The target is large ribosomal subunit protein bL21 from the Terrabacteria group.

Target sequence: MFAIIETGGKQILVKEGQTIFIEKIEGQEGSTVKFDKVLLVGEKIGKPYLEKAYVEGVIQKQGKSKKIIVYRHNAKSTHKRKLGHRQPYTRVEVKKIVG

Starting antibody Fv, numbered sequentially along each chain: VH: QVQLQQSGAELVRPGTSVKVSCKASGYTSKVNMIQWIKQRPGQGLEWIGVIVLLYGVGDYNANFKGKATLTADKSSSIVYMQLSSLTSDDSAVYFCARLTDTEDFYNDYWGQGTTLTVSS VL: DVVMTQTPLSLPVSLGDQASISCSSSQSLLTYSGNINLHWYLQKPGQSPKLLIYKVSNRASGVPDRFSGSGSGTYFTLKISRVEAEDLGVYFCSQNTKQPETFGGGTKLEIK

Modelled complex:
Amino acid sequence: MFAIIETGGKQILVKEGQTIFIEKIEGQEGSTVKFDKVLLVGEKIGKPYLEKAYVEGVIQKQGKSKKIIVYRHNAKSTHKRKLGHRQPYTRVEVKKIVG
Amino acid sequence: QVQLQQSGAELVRPGTSVKVSCKASGYTSKVNMIQWIKQRPGQGLEWIGVIVLLYGVGDYNANFKGKATLTADKSSSIVYMQLSSLTSDDSAVYFCARLTDTEDFYNDYWGQGTTLTVSS
Amino acid sequence: DVVMTQTPLSLPVSLGDQASISCSSSQSLLTYSGNINLHWYLQKPGQSPKLLIYKVSNRASGVPDRFSGSGSGTYFTLKISRVEAEDLGVYFCSQNTKQPETFGGGTKLEIK
Repeated sequence: MFAIIETGGKQILVKEGQTIFIEKIEGQEGSTVKFDKVLLVGEKIGKPYLEKAYVEGVIQKQGKSKKIIVYRHNAKSTHKRKLGHRQPYTRVEVKKIVG
Repeated sequence: QVQLQQSGAELVRPGTSVKVSCKASGYTSKVNMIQWIKQRPGQGLEWIGVIVLLYGVGDYNANFKGKATLTADKSSSIVYMQLSSLTSDDSAVYFCARLTDTEDFYNDYWGQGTTLTVSS
Repeated sequence: DVVMTQTPLSLPVSLGDQASISCSSSQSLLTYSGNINLHWYLQKPGQSPKLLIYKVSNRASGVPDRFSGSGSGTYFTLKISRVEAEDLGVYFCSQNTKQPETFGGGTKLEIK
């Protein structure tokens, strides 16, 4: 069984046993999380969500992505200001899809 | 009645990009999961990724992140795969296939394949 | 990734022979729901793969009953009771229990 969930403003395709990388959510490594913003389960399509559907997973890691360079434009300058940024993420193993 | 029609063979130079299409027809379902699978001569099959045509949402084999980009045009029922920074290792036959949207997770219909040749 | 190992790589046969192809996985393919997403495909020369057996033992529509699949855990077998000329080609097992989907290296069924 597969589903599309919405978390961190992104739509993510998931299936049972899959590891996903999402925008950071609260929780300790090893704890269970529930995703109740479900757009799709199999052939069932939400409007926009399937109210009785949810996805459960286990948090495996709270981390930060590789460093990226963020350019900011100042008014009328030939120099781009360079910022290092690492996006926080949560790694989750999908355990159960209920739809 | 279900058909997956792929775009024709491509001969391209290293360092360029190519976009392959897969048009789905004959479906009554609104949800289509389309996978892309690579086969090099004398080698096995390698999964590239999947896209849900209705939403344009997908996922990739880690080996193809940065190499392949899947997009969808749901109004025409076409899925595209773009391959970037081409090398001779990208020379292969590429299949699109429909993944069942049930718990079975098998490829029940396959496109005819698109041969890509990257000449060095 | 789940590694799928197929044996033999080449299987020469005479028409009418029984043929047996084995596939093993580096990890269990059992889902929490109790499904085993182990599938078999046949690819004839110049053609795309075609589904033969899904979920270990279920024949796809139009597949003759001389094809049978069995197995559990990490070891699976495809058998052809009486090989016909139309059965020649390359057989692949696949797993789609765990992402990424992975395939065995193939078994070429060919005439001696």

All structures and binding effects described here came from computation, not from measurement.

## Design 1: light-chain L30V

The change shortened light-chain L30, a CDR-L1 residue with no consistent contact with the target. The design ranked about level with the starting antibody, which remained the baseline.

V30 did not reach the target either. Nearby, light-chain Y32 and S33 lost their contacts with target E16, hydrogen bonds included. Since this had no clear cost, those bonds probably contributed little.

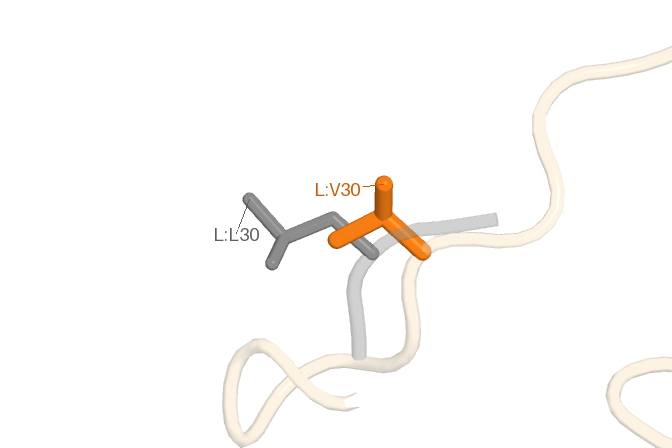
Light-chain L30V, with no target residue near enough to draw; close-ups show the old side chain in gray, the new one in orange and target residues in blue. Throughout, dashed lines are the polar contacts of just the one model drawn; a bond that most other predictions lack is treated as absent in the text.

## Design 2: light-chain Y32W

Light-chain Y32, in CDR-L1, lay against target E16 and hydrogen-bonded to it through the backbone. With tryptophan here, the antibody was predicted to bind more weakly, and the change was dropped.

W32 touched target E16 and K95, but the backbone bond disappeared, as did the bond from light-chain S33 to E16. Design 1 lost those bonds without a penalty, so they are an incomplete explanation. The larger indole may have fitted poorly beside these charged residues.

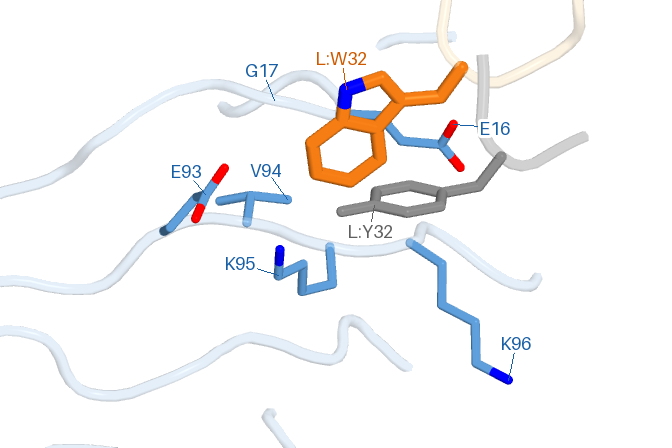
Light-chain Y32W with target E16, K95 and their neighbors.

## Design 3: heavy-chain D101R and F105M

Both changes fell in CDR-H3. Heavy-chain D101 sat against target E43, putting like charges close together, while heavy-chain F105 rested on target M1, F2 and K15. The pair made no clear difference to the ranking and was not kept.

R101 touched target G42 and E43 and hydrogen-bonded to the G42 backbone. M105 kept the same partners as the phenylalanine. Removing the charge repulsion might have helped while losing the aromatic ring hurt, but it is equally possible that neither mattered much.

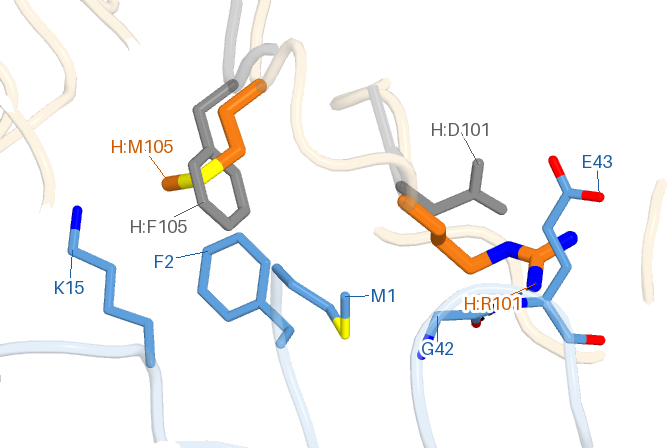
Heavy-chain D101R and F105M with target M1, F2, K15, G42 and E43.

## Design 4: heavy-chain Y55F

Heavy-chain Y55, in CDR-H2, lay across the target strand residues I4, L39 and L40 and formed a hydrogen bond to the L39 backbone. Replacing it with phenylalanine removed only the hydroxyl. This design ranked better and became the baseline.

F55 kept the contacts with I4, L39 and L40 and gave up the hydrogen bond. These target side chains are all aliphatic, and a hydroxyl has to shed its water to sit among them. The bond probably did not repay that cost, leaving the plain ring as the better match.

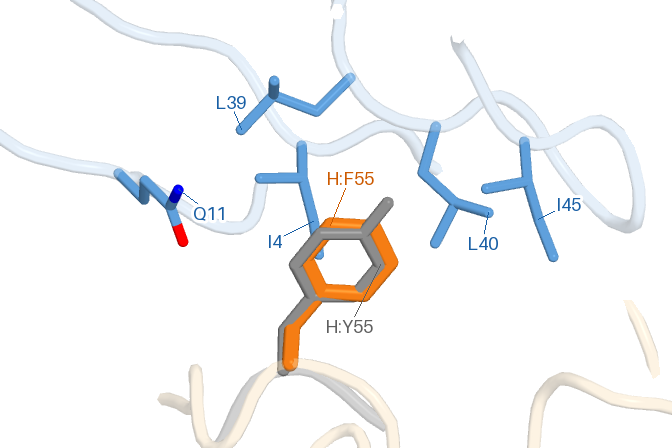
Heavy-chain Y55F with target I4, Q11, L39, L40 and I45.

## Design 5: heavy-chain S29E

In the new baseline, heavy-chain S29 in CDR-H1 hydrogen-bonded to target E43. Changing it to glutamate gave a worse ranking, so the serine stayed.

E29 made no lasting contact with the target. The change both removed a hydrogen-bond donor and brought a negative charge near E43, and repulsion between the carboxylates was a likely source of the penalty.

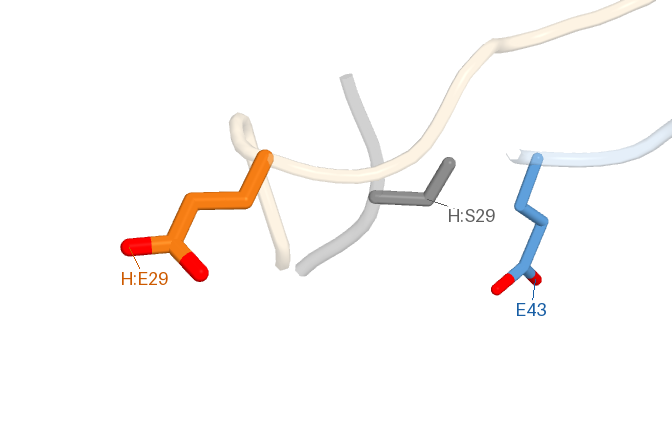
Heavy-chain S29E and target E43.

## Design 6: heavy-chain M33W and T102I

Heavy-chain M33, in CDR-H1, touched target F2 and L13, whereas heavy-chain T102, in CDR-H3, had no regular partner on the target. The design with both changes was predicted to bind more weakly than the baseline and was set aside.

W33 kept F2 and L13, added L40 and G42, and hydrogen-bonded to the G42 backbone. I102 stayed off the target. In CDR-H2, heavy-chain V50 gained contact with target F2, but V52 lost L13 and V57 lost Q11 and I12. The bulky tryptophan may have gained its contacts at the expense of that neighboring loop, although an effect of T102I could not be excluded.

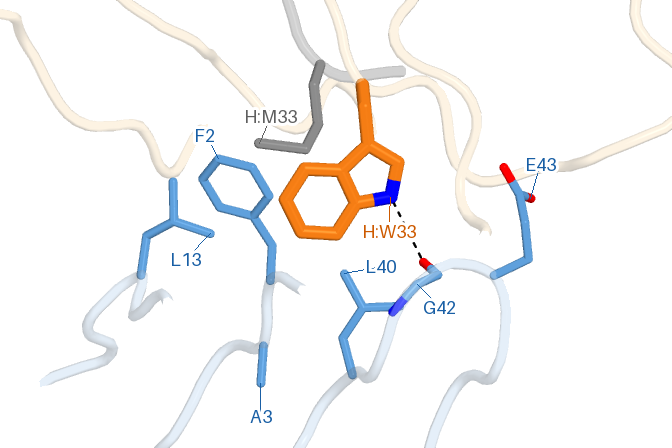
Heavy-chain M33W with target F2, L13, L40, G42 and nearby residues.

## Design 7: heavy-chain G58F and T102Y

This design introduced aromatic rings at heavy-chain G58, a CDR-H2 residue that only grazed target L13, and at heavy-chain T102, which had no consistent contact. It ranked worse, and neither change was carried forward.

F58 found no stable partner, while Y102 lay against target E43. Heavy-chain V57 also reached target I4, and light-chain Y32 reached K95. These added contacts did not explain the result. Glycine allows backbone shapes that other residues resist, so replacing it may have strained CDR-H2, but the tyrosine could also have been responsible.

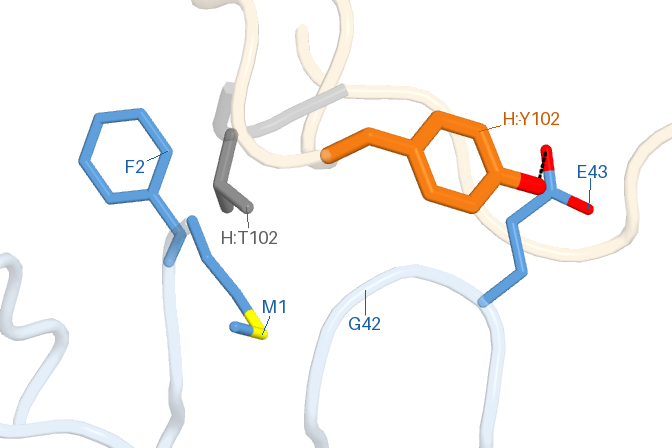
Heavy-chain T102Y with target M1, F2, G42 and E43.

## Design 8: heavy-chain M33F and D101N

Heavy-chain M33, which touched target F2 and L13, became phenylalanine. Heavy-chain D101, which had no persistent target contact in this baseline, became asparagine. Together they were predicted to make the antibody bind more tightly, and this design, which also carried Y55F, became the baseline.

F33 sat against target F2 and L40. N101 contacted target F2 and G42 and hydrogen-bonded to the backbone of both. Heavy-chain V50 also reached F2, while heavy-chain V57 lost I12 and L13 and light-chain S33 lost its bond to E16.

Both changes made chemical sense. Phenylalanine offered a nonpolar ring smaller than tryptophan's, and asparagine replaced a negative charge near target E43 with an amide able to donate and accept hydrogen bonds. Neither was tested alone, so the gain could be credited only to the pair.

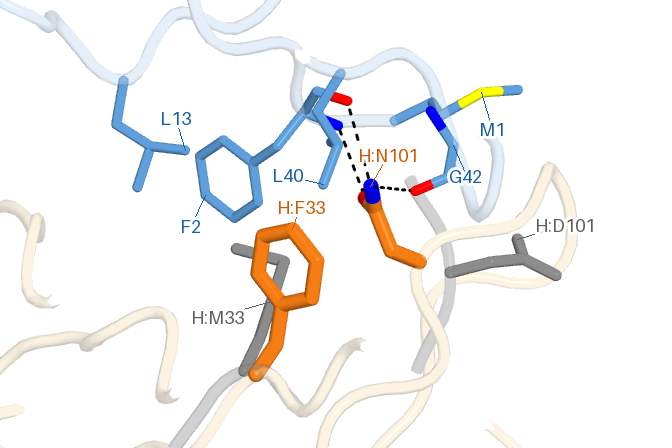
Heavy-chain D101N and M33F with target M1, F2, L13, L40 and G42.

## Design 9: heavy-chain V50I and F55P

Both changes were in CDR-H2, where heavy-chain V50 touched target F2 and heavy-chain F55 covered I4, L39 and L40. The result ranked worse than the baseline and was discarded.

I50 still touched F2, but P55 reached only I4. Light-chain S33 regained its hydrogen bond to target E16. The likeliest cause of the drop was that proline, which is short and restricts the backbone, left L39 and L40 without the ring's cover, though V50I may have contributed.

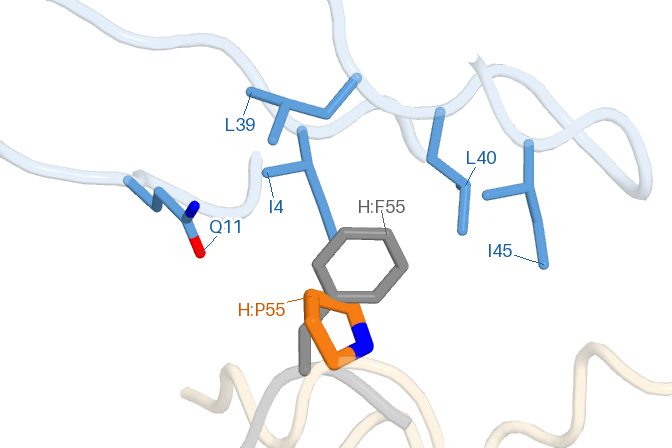
Heavy-chain F55P with target I4, Q11, L39, L40 and I45.

## Design 10: heavy-chain T100Y

Heavy-chain T100, in CDR-H3, did not engage the target consistently. A tyrosine here left predicted binding essentially unchanged, and the baseline stood.

Y100 only brushed target E43. The position apparently had room for a large ring but offered it little surface to bury.

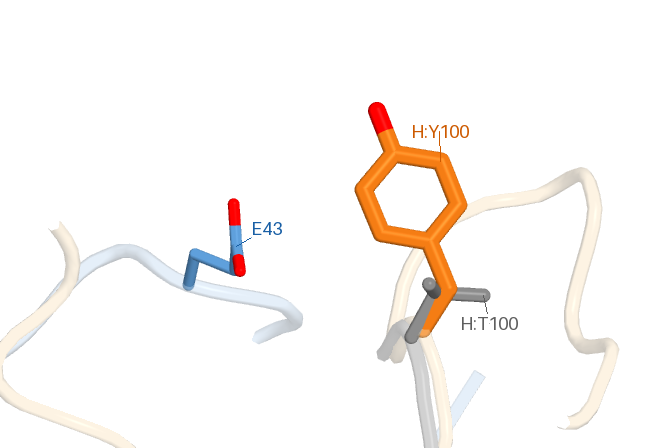
Heavy-chain T100Y and target E43.

## Design 11: light-chain Y32M and N96L

Light-chain Y32 rested against target E16, and light-chain N96, in CDR-L3, had a backbone hydrogen bond to target K15. Changing both produced no clear shift in rank, so neither change was retained.

M32 still touched E16, L96 kept the bond to K15, and light-chain T97 added a backbone bond to K15. A bond made through the main chain can survive a side-chain swap, which probably explained the tolerance at position 96. Position 32 did not appear to need an aromatic ring.

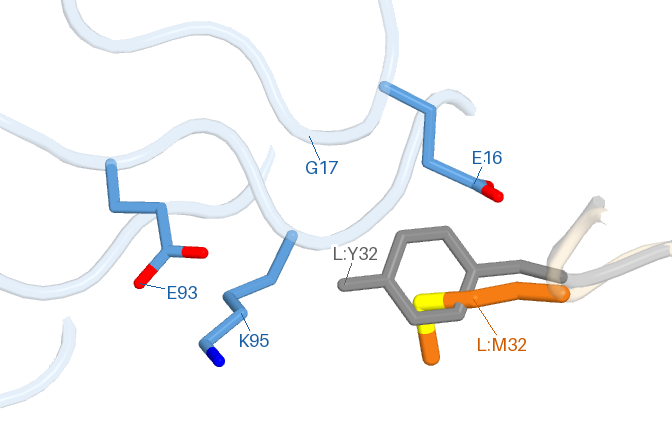
Light-chain Y32M with target E16, G17, E93 and K95.

## Design 12: heavy-chain F55Y

This change put the hydroxyl back on heavy-chain F55, whose ring lay over target I4, L39 and L40. The antibody was predicted to bind more weakly, and phenylalanine was kept.

Y55 touched the same residues and restored the hydrogen bond to the L39 backbone. This mirrored design 4, now with F33 and N101 present. The agreement supported the inference that a polar group cost more at this hydrophobic spot than its hydrogen bond returned.

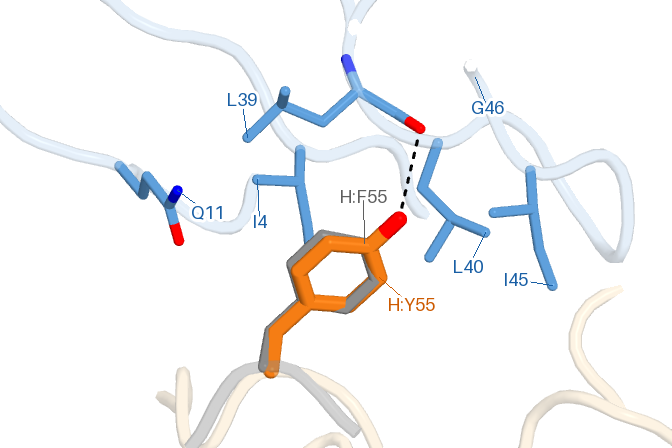
Heavy-chain F55Y with target I4, L39, L40 and surrounding residues.

## Design 13: heavy-chain N101L and light-chain N96Q

Heavy-chain N101 touched target F2 and G42 and hydrogen-bonded to their backbones, while light-chain N96 had its backbone bond to K15. Replacing both asparagines made the design rank worse, and the baseline was unchanged.

L101 lay against target G42 and E43 but lost F2 and the hydrogen bonds, which a leucine side chain cannot form. Q96 kept the K15 bond, and light-chain Y32 lost contact with E16. Because position 96 had tolerated leucine in design 11, N101L was the more probable cause, though it was not isolated.

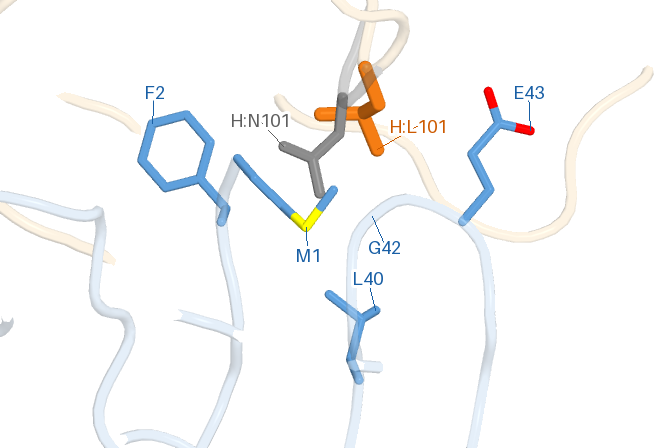
Heavy-chain N101L with target M1, F2, L40, G42 and E43.

## Design 14: light-chain N96R and K98L

These CDR-L3 changes replaced light-chain N96, with its backbone bond to target K15, and light-chain K98, which only skimmed K15. The design ranked alongside the baseline and was not adopted.

R96 lost the bond and made only marginal contact with target F2 and K15, while L98 remained at the fringe of K15. Light-chain T97 formed a backbone bond to K15, perhaps compensating for the one lost. Moving the positive charge along this loop seemed to matter little.

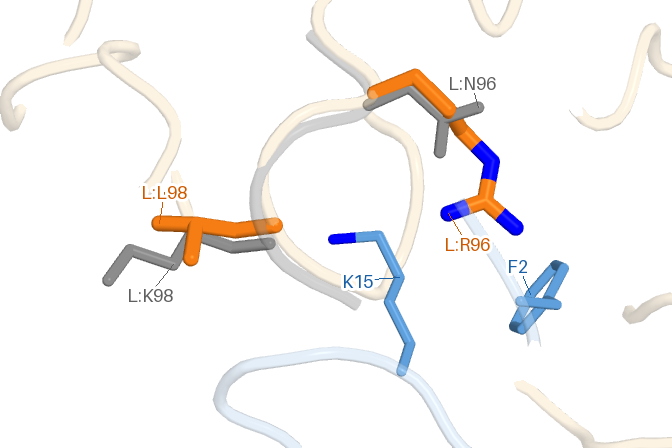
Light-chain N96R and K98L with target F2 and K15.

## Design 15: heavy-chain S29T and light-chain N96L

In this baseline, heavy-chain S29 made only a glancing contact with target E43, and light-chain N96 was bonded to K15 through the backbone. Predicted binding was about the same with both changes, so they were left out.

T29 grazed E43 much as serine had, as might be expected of another small hydroxyl side chain. As in design 11, L96 preserved the K15 bond and light-chain T97 added its own, again with no evident benefit.

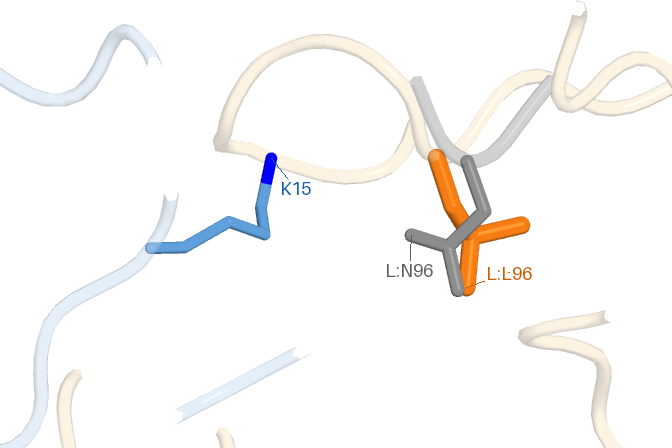
Light-chain N96L and target K15.

## Design 16: heavy-chain S29H

Heavy-chain S29, in faint contact with target E43, was changed to histidine. The ranking hardly moved, and serine remained in the baseline.

H29 had no consistent contact with the target, so touching E43 from here seemed dispensable. That pointed toward negative charge as the problem with glutamate in design 5, although that comparison used an earlier baseline in which S29 had a hydrogen bond to lose.

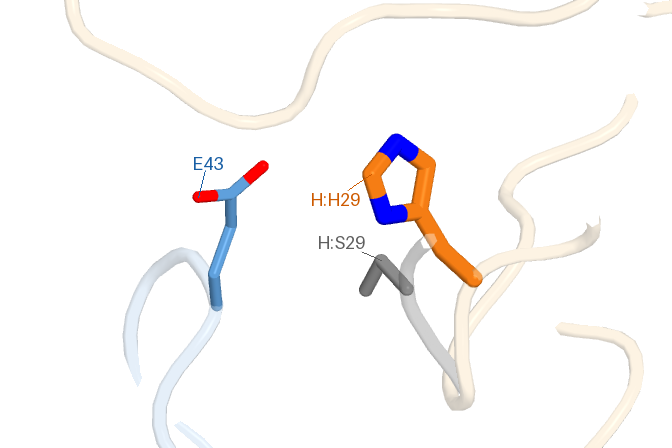
Heavy-chain S29H and target E43.

## Design 17: light-chain Q99M

Light-chain Q99, in CDR-L3, lightly touched target F2, K15 and Q18. With methionine in its place, the design ranked neither better nor worse, and the change was not kept.

M99 made fuller contact with the same residues, and light-chain T97 gained a backbone bond to K15. The contacts did not explain the lack of improvement. Possibly a nonpolar side chain suited F2 but offered little to the polar K15 and Q18.

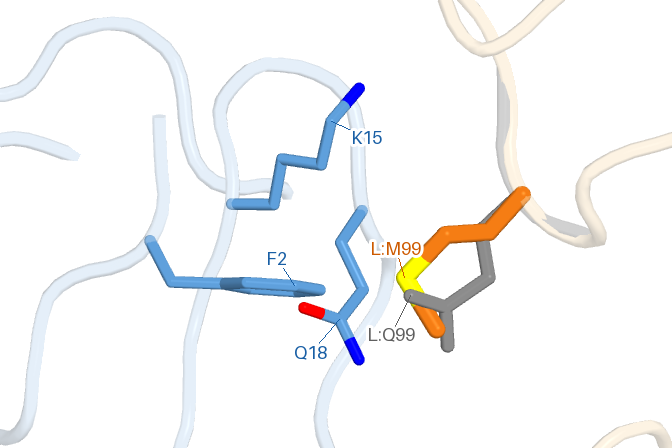
Light-chain Q99M with target F2, K15 and Q18.

## The final design and what the target wants

The best overall was design 8, which carried heavy-chain M33F, Y55F and D101N with the light chain unchanged. It ranked far better than the starting antibody, and its interface was predicted with confidence.

Final sequence: VH: QVQLQQSGAELVRPGTSVKVSCKASGYTSKVNFIQWIKQRPGQGLEWIGVIVLLFGVGDYNANFKGKATLTADKSSSIVYMQLSSLTSDDSAVYFCARLTNTEDFYNDYWGQGTTLTVSS VL: DVVMTQTPLSLPVSLGDQASISCSSSQSLLTYSGNINLHWYLQKPGQSPKLLIYKVSNRASGVPDRFSGSGSGTYFTLKISRVEAEDLGVYFCSQNTKQPETFGGGTKLEIK

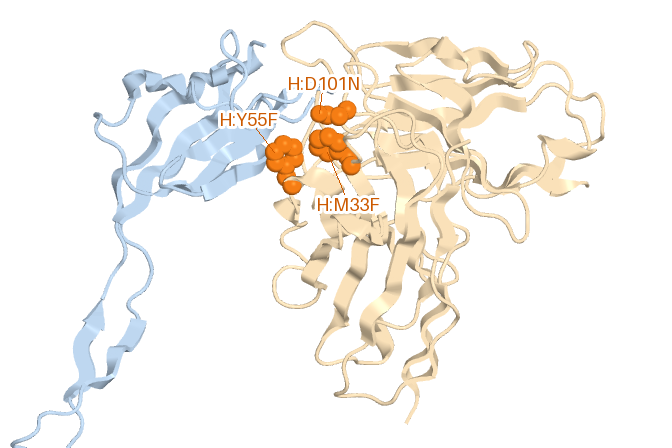
The whole final complex, with the target in pale blue, the antibody in pale orange and side chains that differ from the start as orange spheres.

The predictions favored nonpolar heavy-chain side chains over the target's hydrophobic surface. The clearest preference was for phenylalanine at heavy-chain 55, covering target I4, L39 and L40. Phenylalanine at heavy-chain 33, against F2 and L40, was favored together with asparagine at heavy-chain 101, whose small neutral amide suited the backbone of F2 and G42.

Around these, heavy-chain V31, V50, V52, V57, L99 and F105 supplied further nonpolar contact, with F105 lying over target M1, F2 and K15. Heavy-chain K30 touched I45, T102 touched E43, and D59 hydrogen-bonded to Q18. Most of these positions were never varied, so their best side chains remained unknown. The light chain met the charged E16 and K15 and tolerated many changes without gaining from any.

The predictions argued against tyrosine at heavy-chain 55, glutamate at heavy-chain 29 near target E43, and tryptophan at light-chain 32. Less certainly, because they came in pairs, they disfavored proline at heavy-chain 55, tryptophan at 33, phenylalanine at 58, leucine at 101 and larger side chains at 102. Extra contacts or hydrogen bonds were not enough on their own: the favored designs matched plain aromatic rings to hydrophobic side chains and a compact polar group to accessible backbone.